How can a small helical protein grip a surface where charged side chains, exposed backbone and greasy patches lie side by side, much of it on loops? That is the problem posed by this site on an NAD(P)-binding protein from saccharomyceta, and the candidate is a 67-residue minibinder. All structures and outcomes here are computed: a model's prediction, not an experiment, decides each verdict.

Target sequence: MSFADQPVIRRDFTEKTHFTSYPFISPLAQDFSGRHVLITGAAWEDGVGYATATAFARAGASAIAVLDLHGISDDLVTRLKAAAVEAGRPEPQVVSGRVDISRWESVAAFKETVSEAYGHRLDVLINNAAHQEPYSSILDADPDVYWKTWEVNVHGLFNMTRAFLPMLIDTRAKHDGLGIMINVASSGALSVRKGGASYRTSKLAVLRWTEALNLEHGDDGLLSFCVNPGAIKTHMTINEPAEVREMLPHKPEMAGDTIAWLAAERRVWMGGRYISCPWDMEELMDRKDEIVEGNKLRLSMNF

Starting binder: GVNYEDMDESELMQALEKLVDDFMMAYGKFKKSSSKKDKEKLKKKMKSYYAQMKEVKALLLEIQANQ

Predicted structure:
Amino acid sequence: MSFADQPVIRRDFTEKTHFTSYPFISPLAQDFSGRHVLITGAAWEDGVGYATATAFARAGASAIAVLDLHGISDDLVTRLKAAAVEAGRPEPQVVSGRVDISRWESVAAFKETVSEAYGHRLDVLINNAAHQEPYSSILDADPDVYWKTWEVNVHGLFNMTRAFLPMLIDTRAKHDGLGIMINVASSGALSVRKGGASYRTSKLAVLRWTEALNLEHGDDGLLSFCVNPGAIKTHMTINEPAEVREMLPHKPEMAGDTIAWLAAERRVWMGGRYISCPWDMEELMDRKDEIVEGNKLRLSMNF
Amino acid sequence: GVNYEDMDESELMQALEKLVDDFMMAYGKFKKSSSKKDKEKLKKKMKSYYAQMKEVKALLLEIQANQ
């Protein structure tokens, strides 16, 4: 029997799941007026980061900061502002940056830009930026290419946290802010695949990191948890075949609208937990007591 | 053969994710290979994975339409 023959069937928690956005999570039903949000990894119009920024714009966020390694085009900034206006919301104050989250000085510089523009106020941080090299055998792995995934997904997450956690905590304490950090993980964190060790282990680290932060800074007002955005293939590499992207059925708007909906209020019981965006959010809320009493949706080992 | 018609939504989604991973791994090897023979073998694998992806996606769309 090979390792490939070990079945891992991970059931969806909710009975109903969603490929596309739906009324229960609509940004149009949310009120983010006066709220300042930051989303990483937002350079691609068909990606989760941009869809999430768009959801916050449609929900009326007053300030939206966006960053990506490749920068954010003027066209995308213009479309973000237009999305708010088209939804009947005031135009947000948008700050954008070309930021390498794996480099502390790059992140620190952007933090100063955001702090100056937004008066040291941030309600929500969405850590979506990630890197994934094509899967390959460890025997074939270039050490620098392999390690880059960890530099972005883990070192970069530390850099973003260290730079912006003080602002989240201060805003929570001084301005009745949300204090919410949502870290985009992956269902890949919960299983193994041949050739996928770098990406999958990096996303597992995100789960434990998020739980540790929630424990360490919960009393300071932080609420942190993870999401799986769904099977959404984005422009993580320039050479990915378009045909494969079209086979992945979940729409980035479903993920973006879910993330904004999750950020709309402090559900303290979600702290340190993993939530999949394709799950039905109404059923998820109805099952709160089951989740809390059963200590569910947390990383654990079966005994 | 794998019989996707017997799978539920969770099984089909995991099968689709596996097919995408397998395709991407073959694609990575294809891009790195200098052997014409190896490239042809990898193209055949990618075509098979893609055909299976189409089958699995069609079944997923049927389940979603009845939900």

Every mutation is in the binder, and each mutant is built on the running best, initially the starting design, and compared with it.

What does Met13→Tyr + Phe23→Met + Gln64→Val do?

Prediction: The mutant ranks far lower. Originally, binder Met13 rests against target Pro249 and His250, Phe23 against target Pro241 and Val244, and Gln64 against target Phe19, with a hydrogen bond to the target's Thr17 backbone. The mutant cannot be placed reliably, and no single mutation can be blamed.

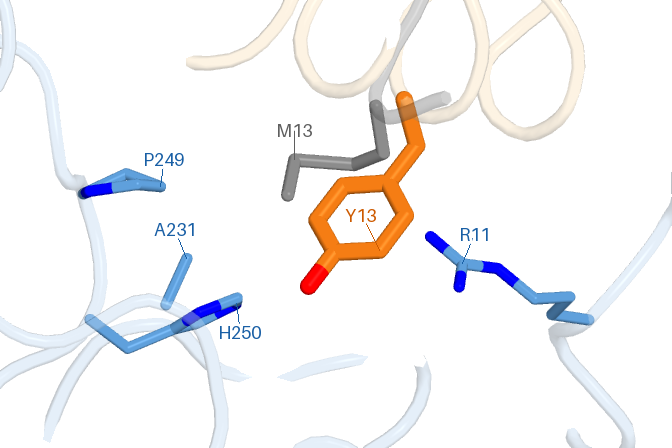
Met13→Tyr near target Pro249 and His250, with the old side chain gray, the new one orange and target residues blue. Here and below, any dashes link polar atoms that lie close in one sampled model; a bond that most other predictions lack is treated as absent in the text.

How does Val20→Lys fare?

Prediction: It is strongly disfavored by the calculation. Val20, on the binder's first helix, touches target Val244 and Leu248. Putting a charge against these nonpolar residues may be costly in this design, but there is no trustworthy model of the mutant complex to confirm that.

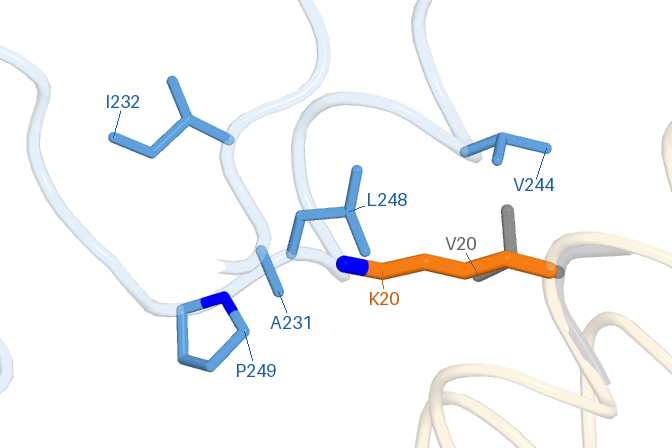
Val20→Lys, overlaid on the earlier design's pose, near target Val244 and Leu248.

What about Lys57→Leu + Gln64→Phe + Gln67→Met?

Prediction: This comes out far behind. Binder Lys57 hydrogen-bonds to the backbone of target Glu246, and both glutamines to that of target Thr17. The nonpolar side chains cannot make such bonds, a possible reason why no convincing binding arrangement emerges.

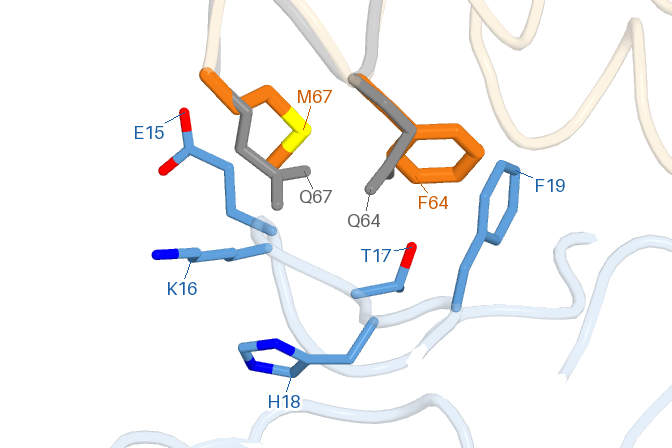
Gln64→Phe and Gln67→Met beside target Lys16, Thr17 and Phe19.

What happens with Met25→Trp?

Prediction: The mutant is expected to be a stronger binder and becomes the running best. On the first helix, methionine touches target Tyr135, whereas tryptophan lies against target Ser136, Ser137, Lys194 and Gly195. Its broad ring probably helps by spanning both loop segments. Elsewhere, binder Glu11 gains a salt bridge to target Arg11.

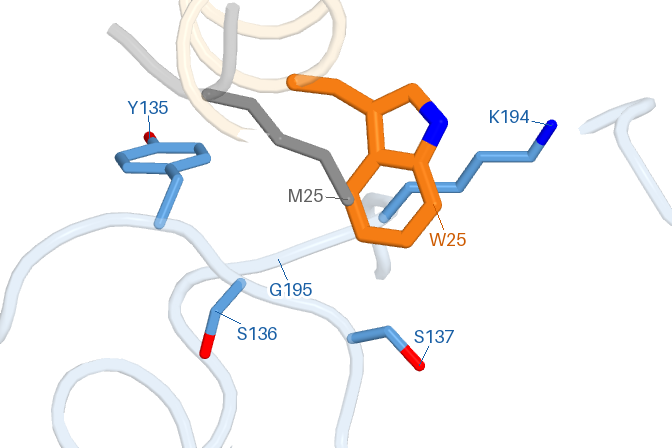
Met25→Trp among target Tyr135, Ser136, Ser137, Lys194 and Gly195.

What does Gln67→Arg do?

Prediction: It is predicted to be tolerated, ranking about the same, and is not kept. At the binder's tail, either residue leans on target Lys16 and hydrogen-bonds to the target's Thr17 backbone, so the added charge appears to buy little.

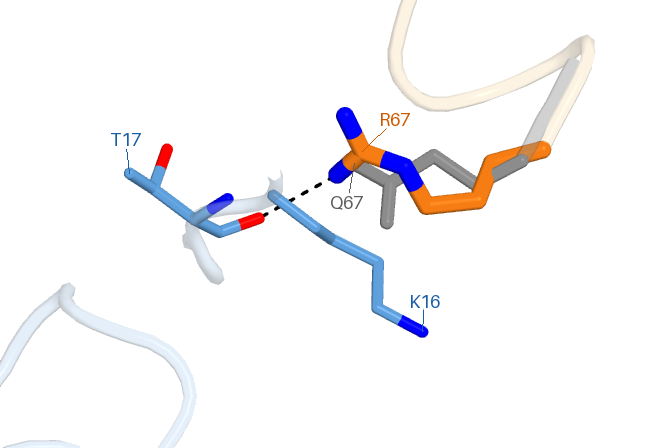
Gln67→Arg beside target Lys16 and Thr17.

How does Lys57→Arg fare?

Prediction: It comes out roughly level, leaving the running best unchanged. This second-helix position stays against target Met247 but loses its hydrogen bond to the target's Glu246 backbone, suggesting that the bond is dispensable here.

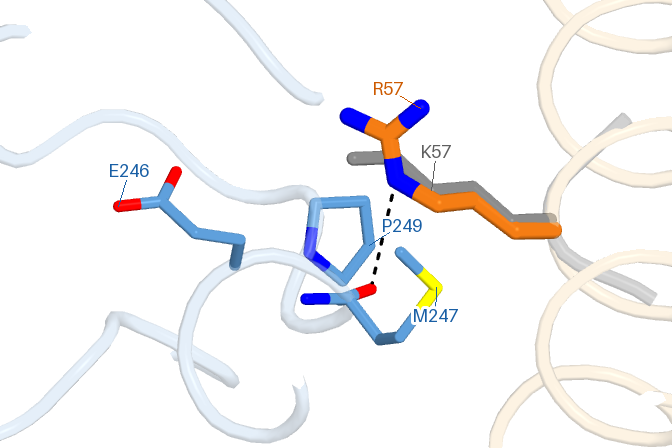
Lys57→Arg near target Glu246, Met247 and Pro249.

What about Glu17→Met + Tyr50→Leu + Gln67→Arg?

Prediction: The mutant ranks higher, and all three mutations carry forward. Binder Glu17 only grazes target Ser187, while methionine settles against target Ala231 and Leu248. Binder Leu50 keeps the contact with target Glu243, and Arg67 keeps the tail's contacts. Since Gln67→Arg alone changes little, the added nonpolar packing at position 17 is a plausible explanation, though its effect is not isolated.

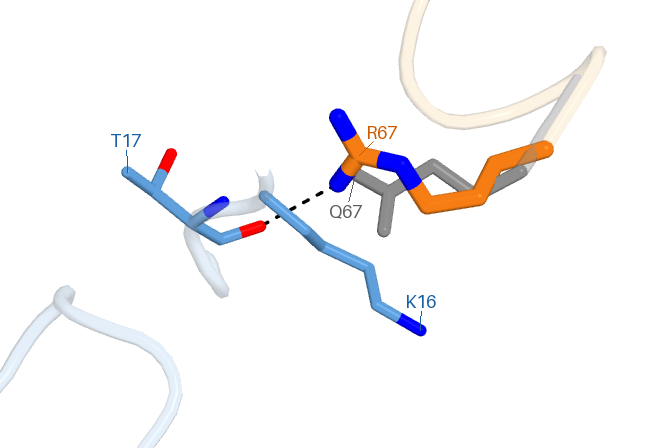
Gln67→Arg with target Lys16 and Thr17.

What happens with Asp8→Glu + Leu50→Ile + Arg67→Val?

Prediction: This is expected to be a weaker binder and is dropped. Despite keeping its charge, binder position 8 loses its salt bridge to target Arg11. Binder Val67 gives up the bond to target Thr17 and hardly reaches target Lys16, while Ile50 still meets target Glu243. The lost polar contacts may account for the decline.

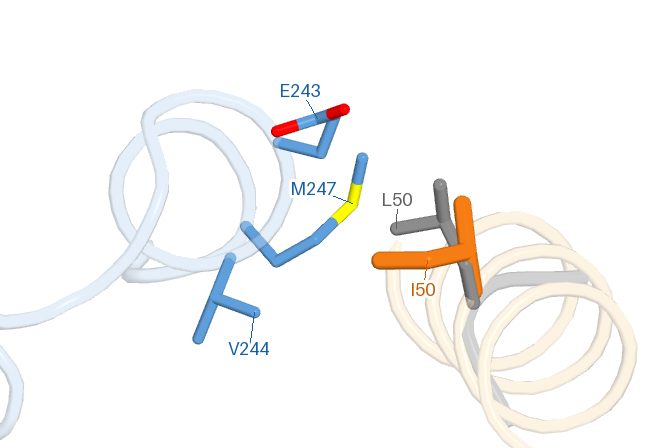
Leu50→Ile near target Glu243, Val244 and Met247.

What does Asp21→Tyr + Lys57→Asp + Leu61→Tyr do?

Prediction: The combination is predicted to be severely damaging. Binder Asp21 forms salt bridges with target Arg193 and Arg200 and a hydrogen bond with target Tyr135. Tyrosine still touches all three and hydrogen-bonds to Arg200, but offers no negative charge. Binder Asp57 loses the bond to target Glu246, while Tyr61 stays on target Phe19. Losing the charge pairing is a likely contributor.

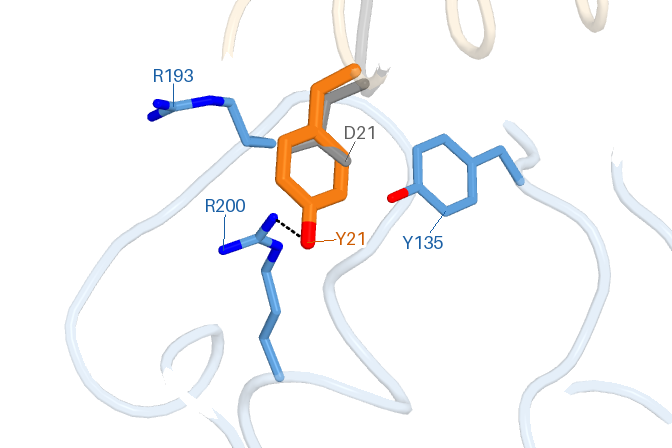
Asp21→Tyr among target Tyr135, Arg193 and Arg200.

How does Val20→Lys + Lys57→Arg + Leu61→Asp fare?

Prediction: It comes out ahead and becomes the running best. Where valine touches target Val244, binder Lys20 lies along target Val244 and Leu248 and forms a salt bridge with target Glu240. Binder Arg57 hydrogen-bonds to the backbone of target Met247 as well as Glu246, Asp61 largely lets go of target Phe19, and Lys54 gains a salt bridge to target Glu243.

Alone in earlier designs, Val20→Lys is strongly disfavored and Lys57→Arg is neutral. Their value seems to depend on the surrounding sequence, perhaps on whether it lets the lysine reach a countercharge.

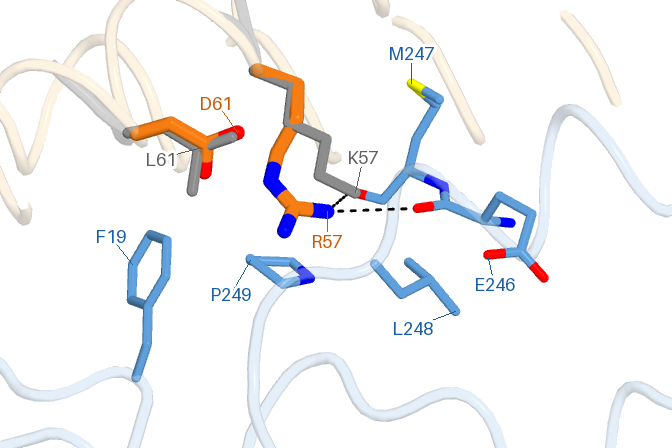
Lys57→Arg and Leu61→Asp with target Phe19, Glu246, Met247 and Pro249.

What about Glu9→Gly + Ser10→Ala + Asp61→Ala?

Prediction: The mutant ranks lower and is set aside. Glycine loses the hydrogen bond from binder Glu9 to target Thr17. Binder Ala10 still touches target Asp12, but lacks serine's hydrogen bonds to its side chain and backbone. Position 61 has little contact to lose, so the changes at the start of the first helix seem the likelier cause.

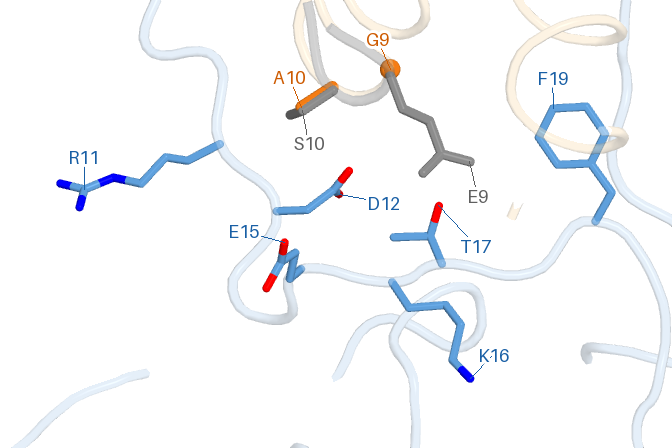
Ser10→Ala and Glu9→Gly near target Arg11, Asp12 and Thr17.

What happens with Ser10→Asn + Met24→His + Trp25→Ser?

Prediction: The calculation heavily disfavors it. Binder Ser25 abandons the loop surface that tryptophan covers and merely brushes target Tyr135, while Asn10 loses the hydrogen bonds to target Asp12. Binder His24 gives up methionine's contact with target Pro241 and hydrogen-bonds to target Glu240 and the Tyr135 backbone. These new bonds apparently cannot offset the losses.

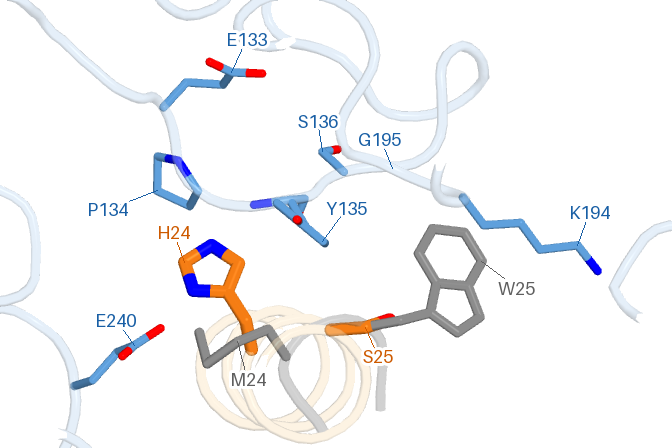
Met24→His and Trp25→Ser near target Tyr135, Ser136, Lys194, Gly195 and Glu240.

What does Gln14→Ile + Met24→Glu + Lys54→Glu do?

Prediction: This is expected to be a much weaker binder. Binder Gln14 makes only glancing contacts, but Met24 sits against target Tyr135, Glu240 and Pro241, and Lys54 pairs with target Glu243. Both new glutamates could be repelled by these acidic neighbors, although the mutant's placement is too uncertain to tell.

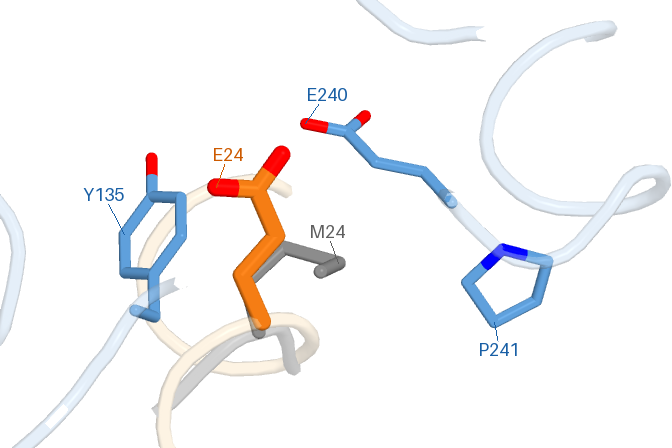
Met24→Glu, overlaid on the earlier design's pose, near target Tyr135, Glu240 and Pro241.

How does Asp21→Ile + Trp25→Gln + Tyr27→Leu fare?

Prediction: It falls far behind. The binder loses the aspartate that pairs with target Arg193 and Arg200, the tryptophan that spans the loops, and the tyrosine ring on target Pro241. No dependable complex is predicted, and the three effects cannot be separated.

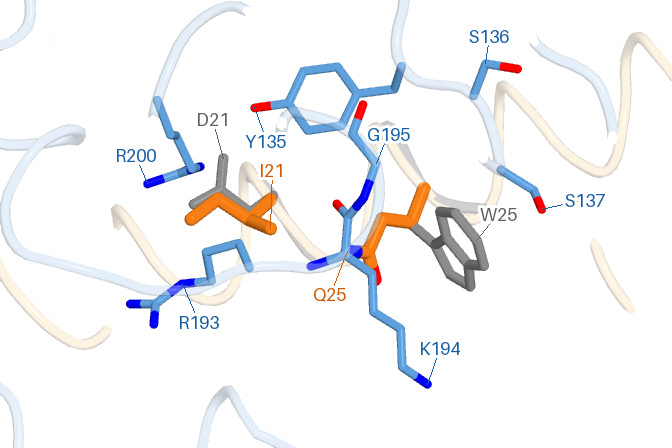
Asp21→Ile and Trp25→Gln, overlaid on the earlier design's pose, near target Tyr135, Ser136, Arg193 and Arg200.

The best design overall carries Glu17→Met + Val20→Lys + Met25→Trp + Tyr50→Leu + Lys57→Arg + Leu61→Asp + Gln67→Arg. It ranks far higher than the start, and its interface is predicted with confidence.

Final binder: GVNYEDMDESELMQALMKLKDDFMWAYGKFKKSSSKKDKEKLKKKMKSYLAQMKEVRALLDEIQANR

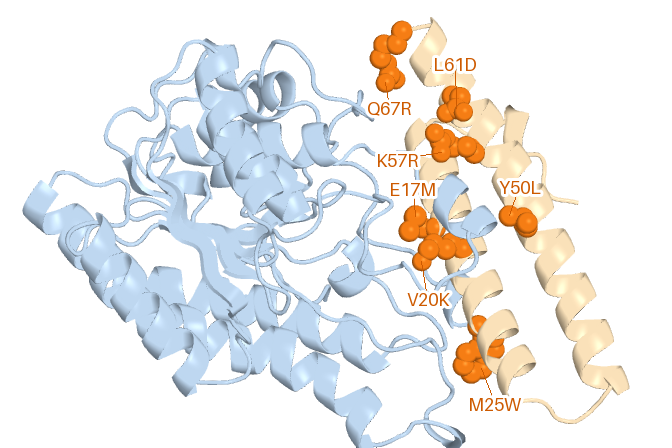
The final complex, with the target pale blue, the binder pale orange and side chains that differ from the start as orange spheres.

What does this target want? The predictions favor a first helix that matches its patchwork chemistry. The clearest case, supported by a single mutation, is a large aromatic at binder position 25. Combined mutations point to an aspartate at 21 facing target Arg193 and Arg200, and nonpolar side chains at 17 and 24. Lysine at 20 is favored only in context, in a design where it reaches target Glu240.

Around that core, the predictions favor polar contacts from binder Asp8, Glu9 and Ser10, a positive charge at 54, lysine or arginine at 57, and glutamine or arginine at 67. They argue against trading these hydrogen-bonding groups for nonpolar ones, shrinking position 25, removing the charge at 21, or placing acids beside target Glu240 and Glu243, though each warning rests on mutants with several changes at once.